The target is a dinitrogenase iron-molybdenum cofactor biosynthesis domain-containing protein from Chloroflexota.

Target sequence: MKIVVTADGNDLDAQVSPFFGRCPTYVLVDTDTLEFEAIANPAAAARGGAGVRAAQFVVEQGAGAVLTGNVGPNAYYVLRSANVPIYRTGEGTVRQAVEAYKSGALQAAQQANVQPHAGMGGFGRRSMSGGA

Starting minibinder sequence: MTKEELARARLRILRRRARRAGRLREFEIMRRFAERAMREGDLDRALRYIREFALEYLGIPLP

Co-folded model of the target and the binder:
């Protein structure tokens, strides 16, 4: 199965990135063979909407899952709508994240990282658009 | 101030800002990555994560 890992470099020894929409690189890995391809994130420099653009790009690459530190609500929605599960990684290498995924050690993201402020009427904010 | 001291000072300040902005969960995730980078001696990577978080989630440009 092919998965995508957010990364700060171009191989399995690169560090995982904590950012989904603005990581420099997606490392596309075959979990059975560990063959990989590093693909520049076309949304990394976008002024806005990086999360949506990045999620659409990753879906187009045929990813069966995404491994990332953070994911915003807009990216989360796009990936979930395409039936692409998202797993949260800890820090470490792409290789370590892939091995953790294969062993079932990673926790699935079950909702976006951003919540409206309950009971904060006047301070509930449009700035809640976390993925972008 | 050393790069490590700068990073830790920025993390303290940004935590408060992240909490006010409703971004505390994203901050705590970034902090773990930055702390790992600092433990590995990669202070430039730690500072980059802090700068990117500040800009992307808080709108704060840091040098």

All structures and outcomes described here are computed predictions that have not been verified by measurement.

## Round 1: Y57D

If Y57D is engineered into helix 3, the target is predicted to find the binder a looser partner. An aromatic ring gives way to a short, charged side chain, but neither version docks reliably enough for contacts to explain the loss. The starting design remains the current lead.

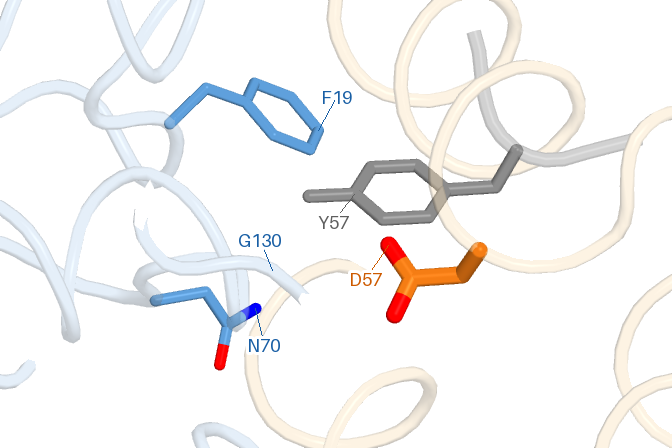
Y57D, with the old side chain in gray, the new one in orange, and target residues Phe19, Asn70 and Gly130 in blue. The close-ups each come from a single predicted structure, whose polar contacts are dashed; the text follows the consensus of the predictions, so the two can differ.

## Round 2: G22W and Y49I

Our calculations indicate that G22W and Y49I together disfavor complex formation. A flexible loop glycine becomes a bulky tryptophan, and a helix 3 tyrosine loses its ring and hydroxyl. The binding geometry stays uncertain, the two effects cannot be separated, and neither substitution is kept.

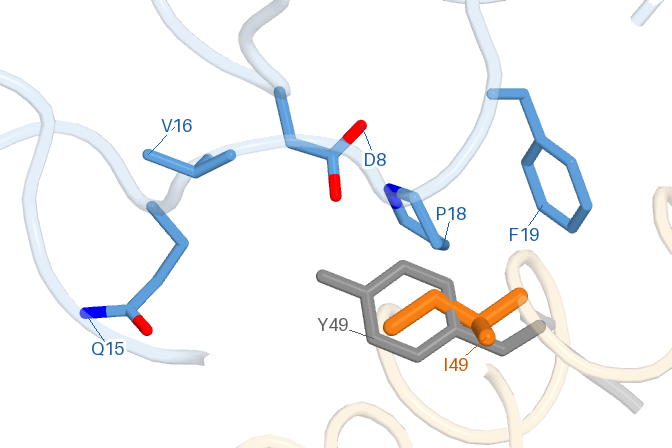
Y49I with target residues Asp8, Gln15, Val16, Pro18 and Phe19.

## Round 3: R23F and Y57V

Carrying R23F and Y57V, the design is predicted to bind more weakly than the current lead. Helix 2 trades a positive charge for an aromatic ring, while helix 3 receives a small, branched residue. No dependable contacts account for the result, and both are dropped.

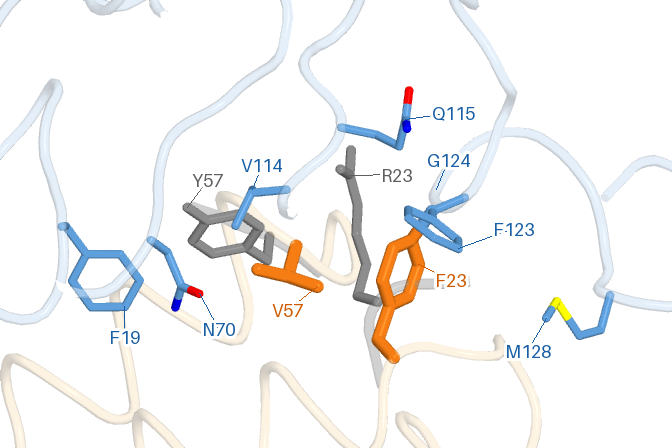
R23F and Y57V with target residues including Phe19, Asn70, Val114 and Gln115.

## Round 4: E26Q and R45Y

The variant with E26Q and R45Y shows a predicted loss of affinity. The substitutions remove a negative charge from helix 2 and a positive one from helix 3. The binder still has no well-defined placement, leaving the cause open, and the current lead stands.

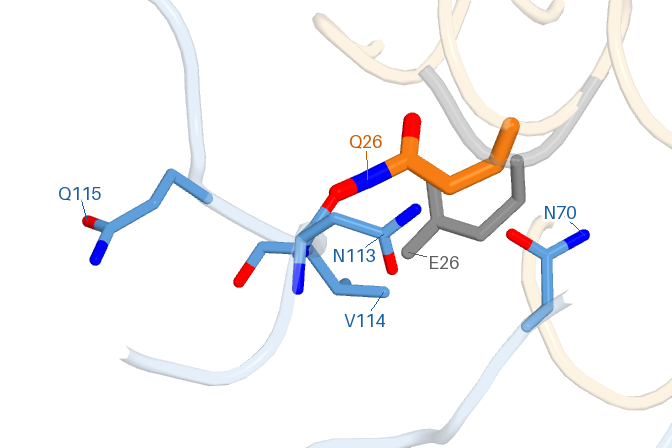
E26Q with target residues Asn70, Asn113, Val114 and Gln115.

## Round 5: E26T and F33R

For E26T with F33R, computed binding is weakened relative to the current lead. Both lie in helix 2, where threonine replaces an acid and arginine replaces a hydrophobic ring. Losing nonpolar surface could be costly, but the docking is too uncertain to show this. The pair is discarded.

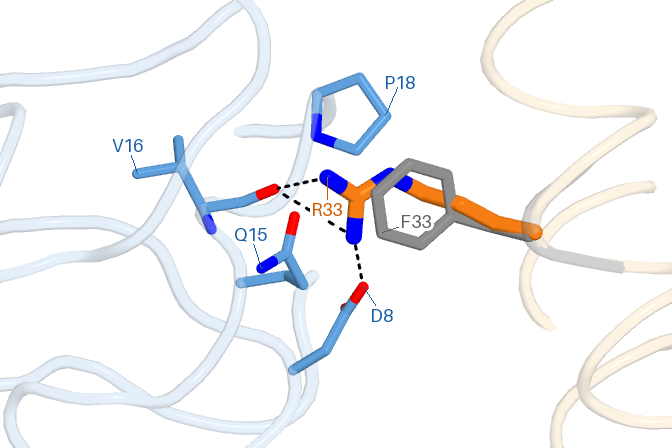
F33R, with the old binder laid onto the new pose, beside target residues Asp8, Gln15, Val16 and Pro18.

## Round 6: R25W

R25W is expected to leave binding about as it is. A large aromatic group in place of this helix 2 arginine does not settle the binder onto the target, and it is not carried forward.

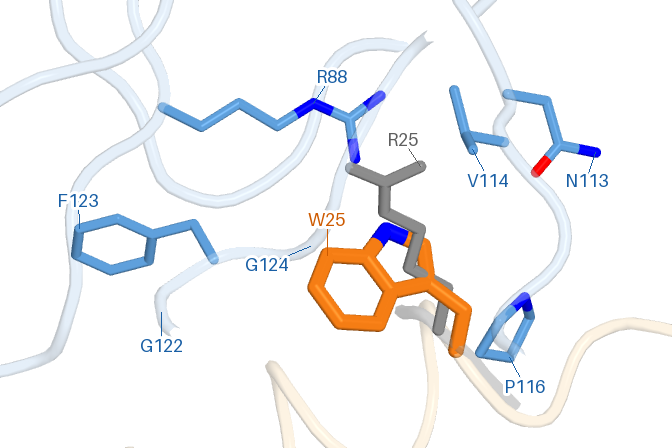
R25W with target residues including Arg88, Val114, Pro116 and Phe123.

## Round 7: E56L

With E56L engineered into helix 3, the binder is predicted to be an essentially unchanged partner. Leucine removes a charge and adds nonpolar surface, yet the complex remains poorly defined. The current lead keeps Glu56.

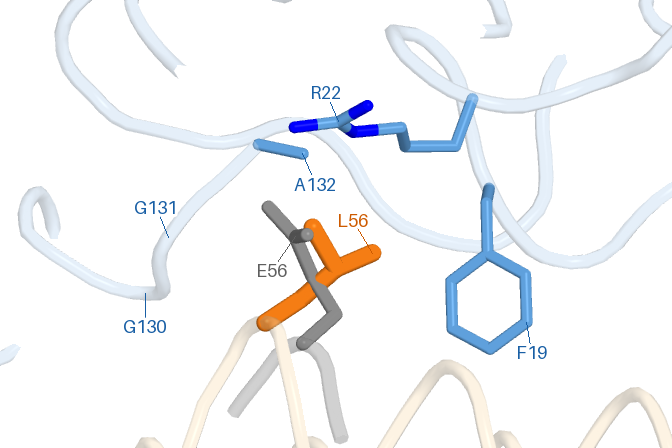
E56L with target residues Phe19, Arg22, Gly130, Gly131 and Ala132.

## Round 8: F33E

Our calculations indicate that F33E disfavors complex formation, so it is set aside. Both charges have now appeared at this helix 2 position in poorer variants, although arginine came with a second substitution. A preference for a hydrophobic residue is plausible, but neither variant offers reliable contacts to support it.

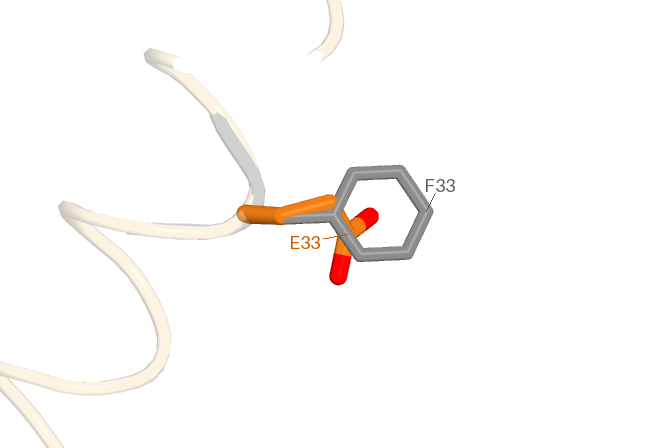
F33E, with the old binder laid onto the new pose and no target residue near enough to draw.

## Round 9: R23T and R36Y

Carrying R23T and R36Y, the design is predicted to be a far stronger binder than the current lead. It now adopts a well-defined pose, with both new helix 2 residues touching the target: Thr23 rests against target Val114, and Tyr36 lies on target Glu91 and Gly92.

A flat ring may suit this loop because glycine leaves the backbone accessible. Removing two arginines also reduces the binder's considerable positive charge. Neither substitution can be credited alone, and both enter the current lead.

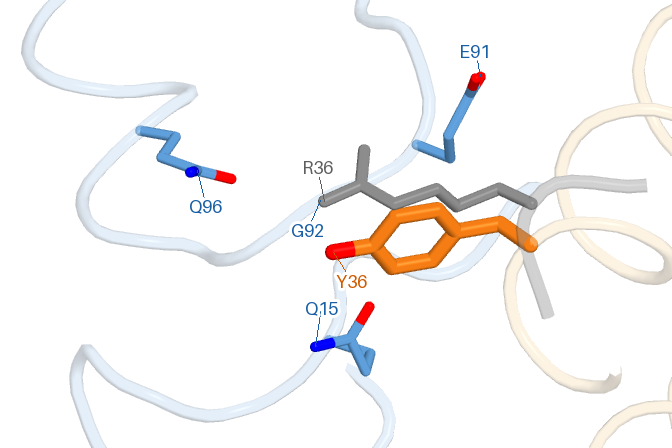
R36Y with target residues Gln15, Glu91, Gly92 and Gln96.

## Round 10: E52I and E56Y

The variant with E52I and E56Y shows a predicted gain in affinity. In helix 3, Glu52 touches only target Phe19, whereas Ile52 reaches both Phe19 and Arg22. Binder Tyr56 still lies against target Arg22, but gives up Glu56's salt bridge to it and a backbone-to-backbone hydrogen bond with target His117.

The pose also shifts. Binder Glu26 loses its packing and backbone hydrogen bond with target Asn70, and binder Ile29 leaves target Gly69. Nonpolar packing around the phenyl ring and the long arginine side chain may outweigh these losses. Both substitutions are carried forward, with their individual shares unresolved.

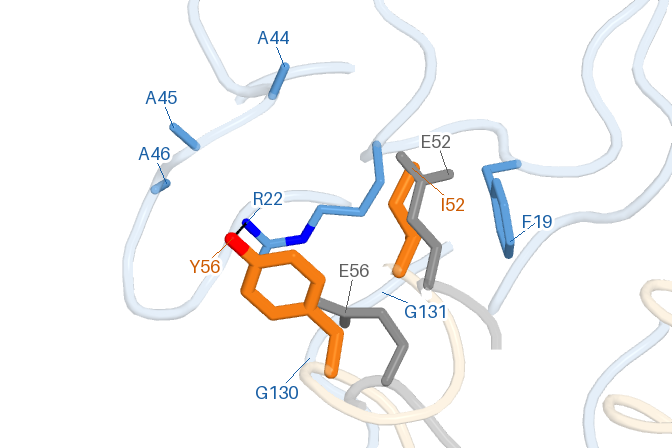
E52I and E56Y with target residues including Phe19, Arg22, Ala44 and Ala46.

## Round 11: I52L

For I52L, modelled binding is weakened relative to the current lead. Leucine keeps the contact with target Phe19 but loses Arg22. The binder shifts, restoring the contacts of its Glu26 with target Asn70 and its Ile29 with target Gly69, evidently without compensating. Since leucine and isoleucine are isomers, shape appears to matter here beyond hydrophobicity. Ile52 stays.

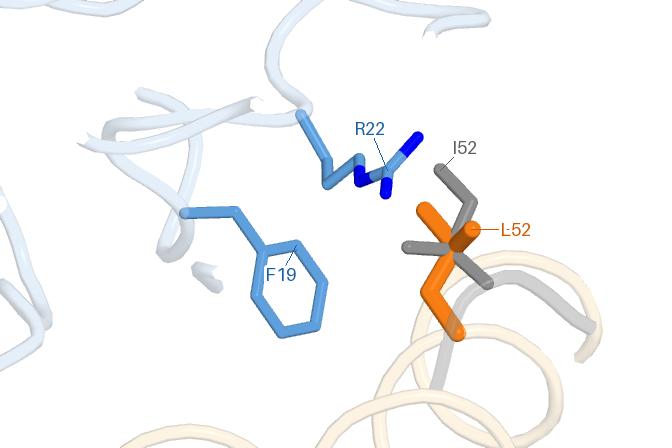
I52L with target residues Phe19 and Arg22.

## Round 12: E26R and F53S

E26R and F53S together are expected to weaken binding greatly. In the current lead, Glu26 of helix 2 sits against target Val114 and hydrogen-bonds to the backbone of target Gln115, while Phe53 of helix 3 only grazes target Phe19.

The variant no longer docks reliably and is rejected. Arginine may be unable to replace the carboxylate's hydrogen bond, and serine may remove hydrophobic support within the binder, but either change could dominate.

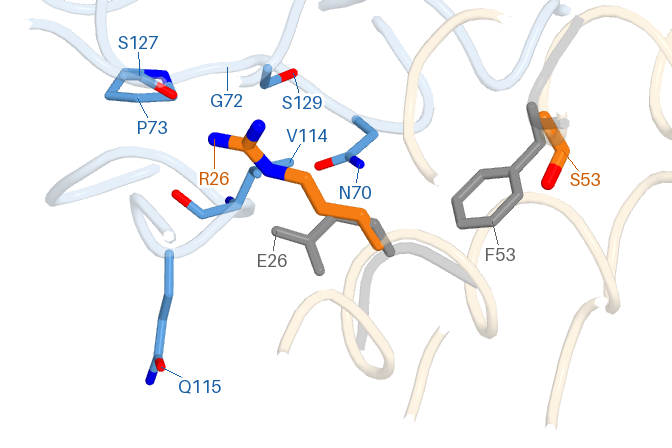
E26R and F53S, with the variant laid onto the earlier pose, beside target residues including Asn70, Val114 and Gln115.

## Round 13: R32Q and Y49R

If R32Q and Y49R are introduced, the target is predicted to find the binder a far looser partner. Arg32 in helix 2 makes only glancing contact with target Glu91. Tyr49 in helix 3 is more engaged, hydrogen-bonding to target Asp8 and nestling against Asp8, Pro18 and Phe19.

The variant loses its defined pose. Although arginine could in principle pair with an aspartate, it may be a poor substitute for a ring beside proline and phenylalanine. Y49R is thus the likelier cause, though it is not tested alone. Neither substitution is kept.

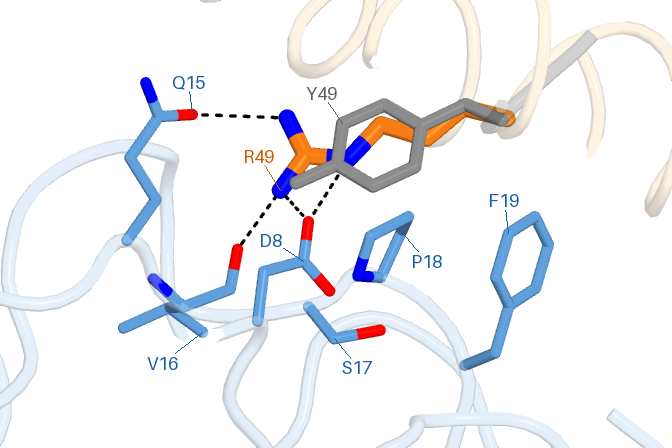
Y49R with target residues including Asp8, Pro18 and Phe19.

## Round 14: T23S

Our calculations indicate that T23S is roughly neutral toward complex formation. Thr23 touches target His117 in the current lead, whereas serine, a methyl group smaller, makes no persistent target contact. The pose shifts, bringing binder Arg25 near the like charge of target Arg88. The threonine contact therefore seems dispensable, although the current lead retains it.

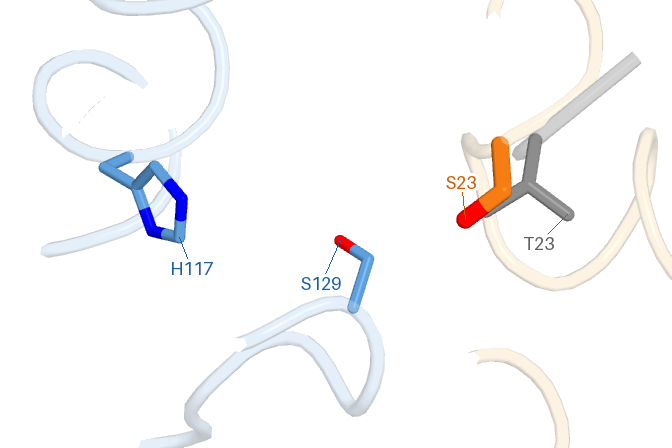
T23S with target residues His117 and Ser129.

## Round 15: Y57D

Carrying Y57D, the design is predicted to bind more strongly than the current lead, and replaces it. Tyr57 in helix 3 leans on target Phe19 and Gly131, while Asp57 merely brushes target Gly130 and Gly131.

The diminished contacts do not explain the gain. The same substitution is unfavorable in round 1, so its effect appears to depend on the surrounding sequence, perhaps because other residues now hold the binder in place.

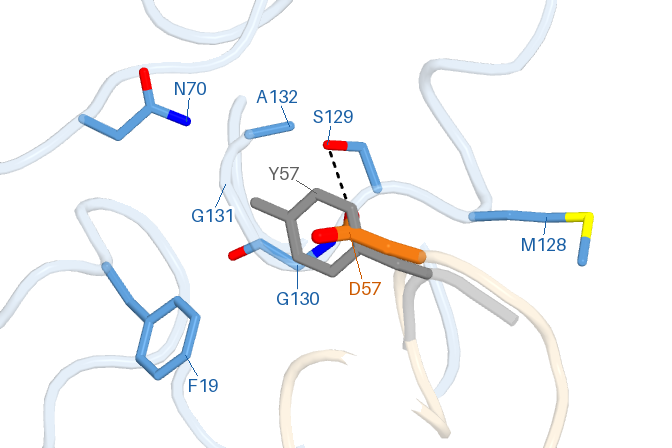
Y57D with target residues including Phe19, Asn70, Gly130 and Gly131.

## Round 16: I29H

The I29H variant shows a large predicted loss of affinity. Ile29 in helix 2 fits against target Asn70, whereas histidine instead hydrogen-bonds to target Arg88. Placing a polar ring at the interface may cost more in desolvation and lost packing than that bond returns. Ile29 is retained.

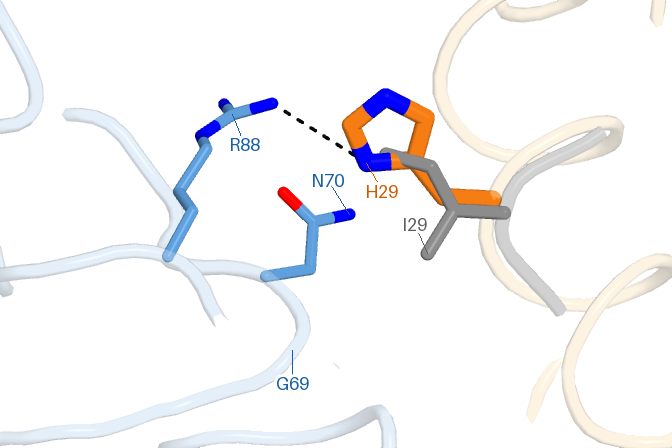
I29H with target residues Gly69, Asn70 and Arg88.

## Final design and predicted preferences

The best design comes from round 15 and carries R23T, R36Y, E52I, E56Y and Y57D. It is predicted to bind far better than the starting design, through a confidently modelled interface.

Final sequence: MTKEELARARLRILRRRARRAGTLREFEIMRRFAEYAMREGDLDRALRYIRIFALYDLGIPLP

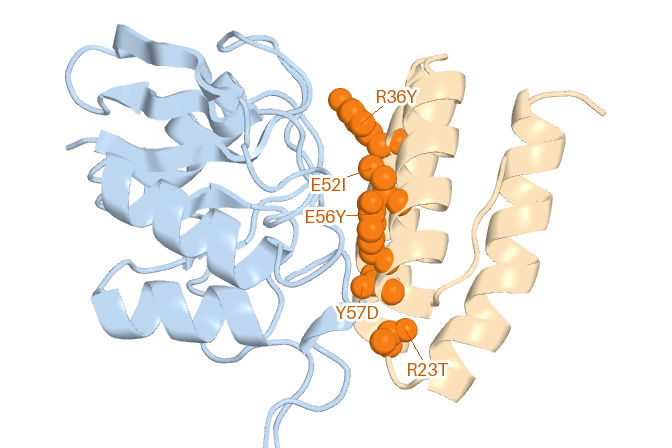
The final complex, with the target in pale blue, the binder in pale orange, and side chains that differ from the start as orange spheres.

The predictions favor a largely aromatic and aliphatic face on helices 2 and 3, set against the target's loops. Target Phe19 is central, contacted by binder Met30, Tyr49, Ile52 and Phe53. Tyr49 combines ring packing with a hydrogen bond to target Asp8, while binder Arg45 lies along target Asp8 and Gln15. Around target Arg22, the Ile52 and Tyr56 pair is preferred to two glutamates, and position 52 favors isoleucine over leucine.

On helix 2, the models favor an aliphatic residue at position 29 against target Asn70, and a hydrophobic ring at 33 spanning target Val16 to Pro18, Gly69, Gly90 and Glu91. Binder Tyr36, gained together with Thr23, extends this face over target Glu91 and Gly92. Position 23 accepts threonine or serine, and position 57 favors aspartate over tyrosine only in the established interface.

The predictions argue against histidine at 29 and glutamate at 33. On the less certain evidence of paired substitutions, they also discourage replacing Glu26, Tyr49 or Phe53, or placing arginine at 33.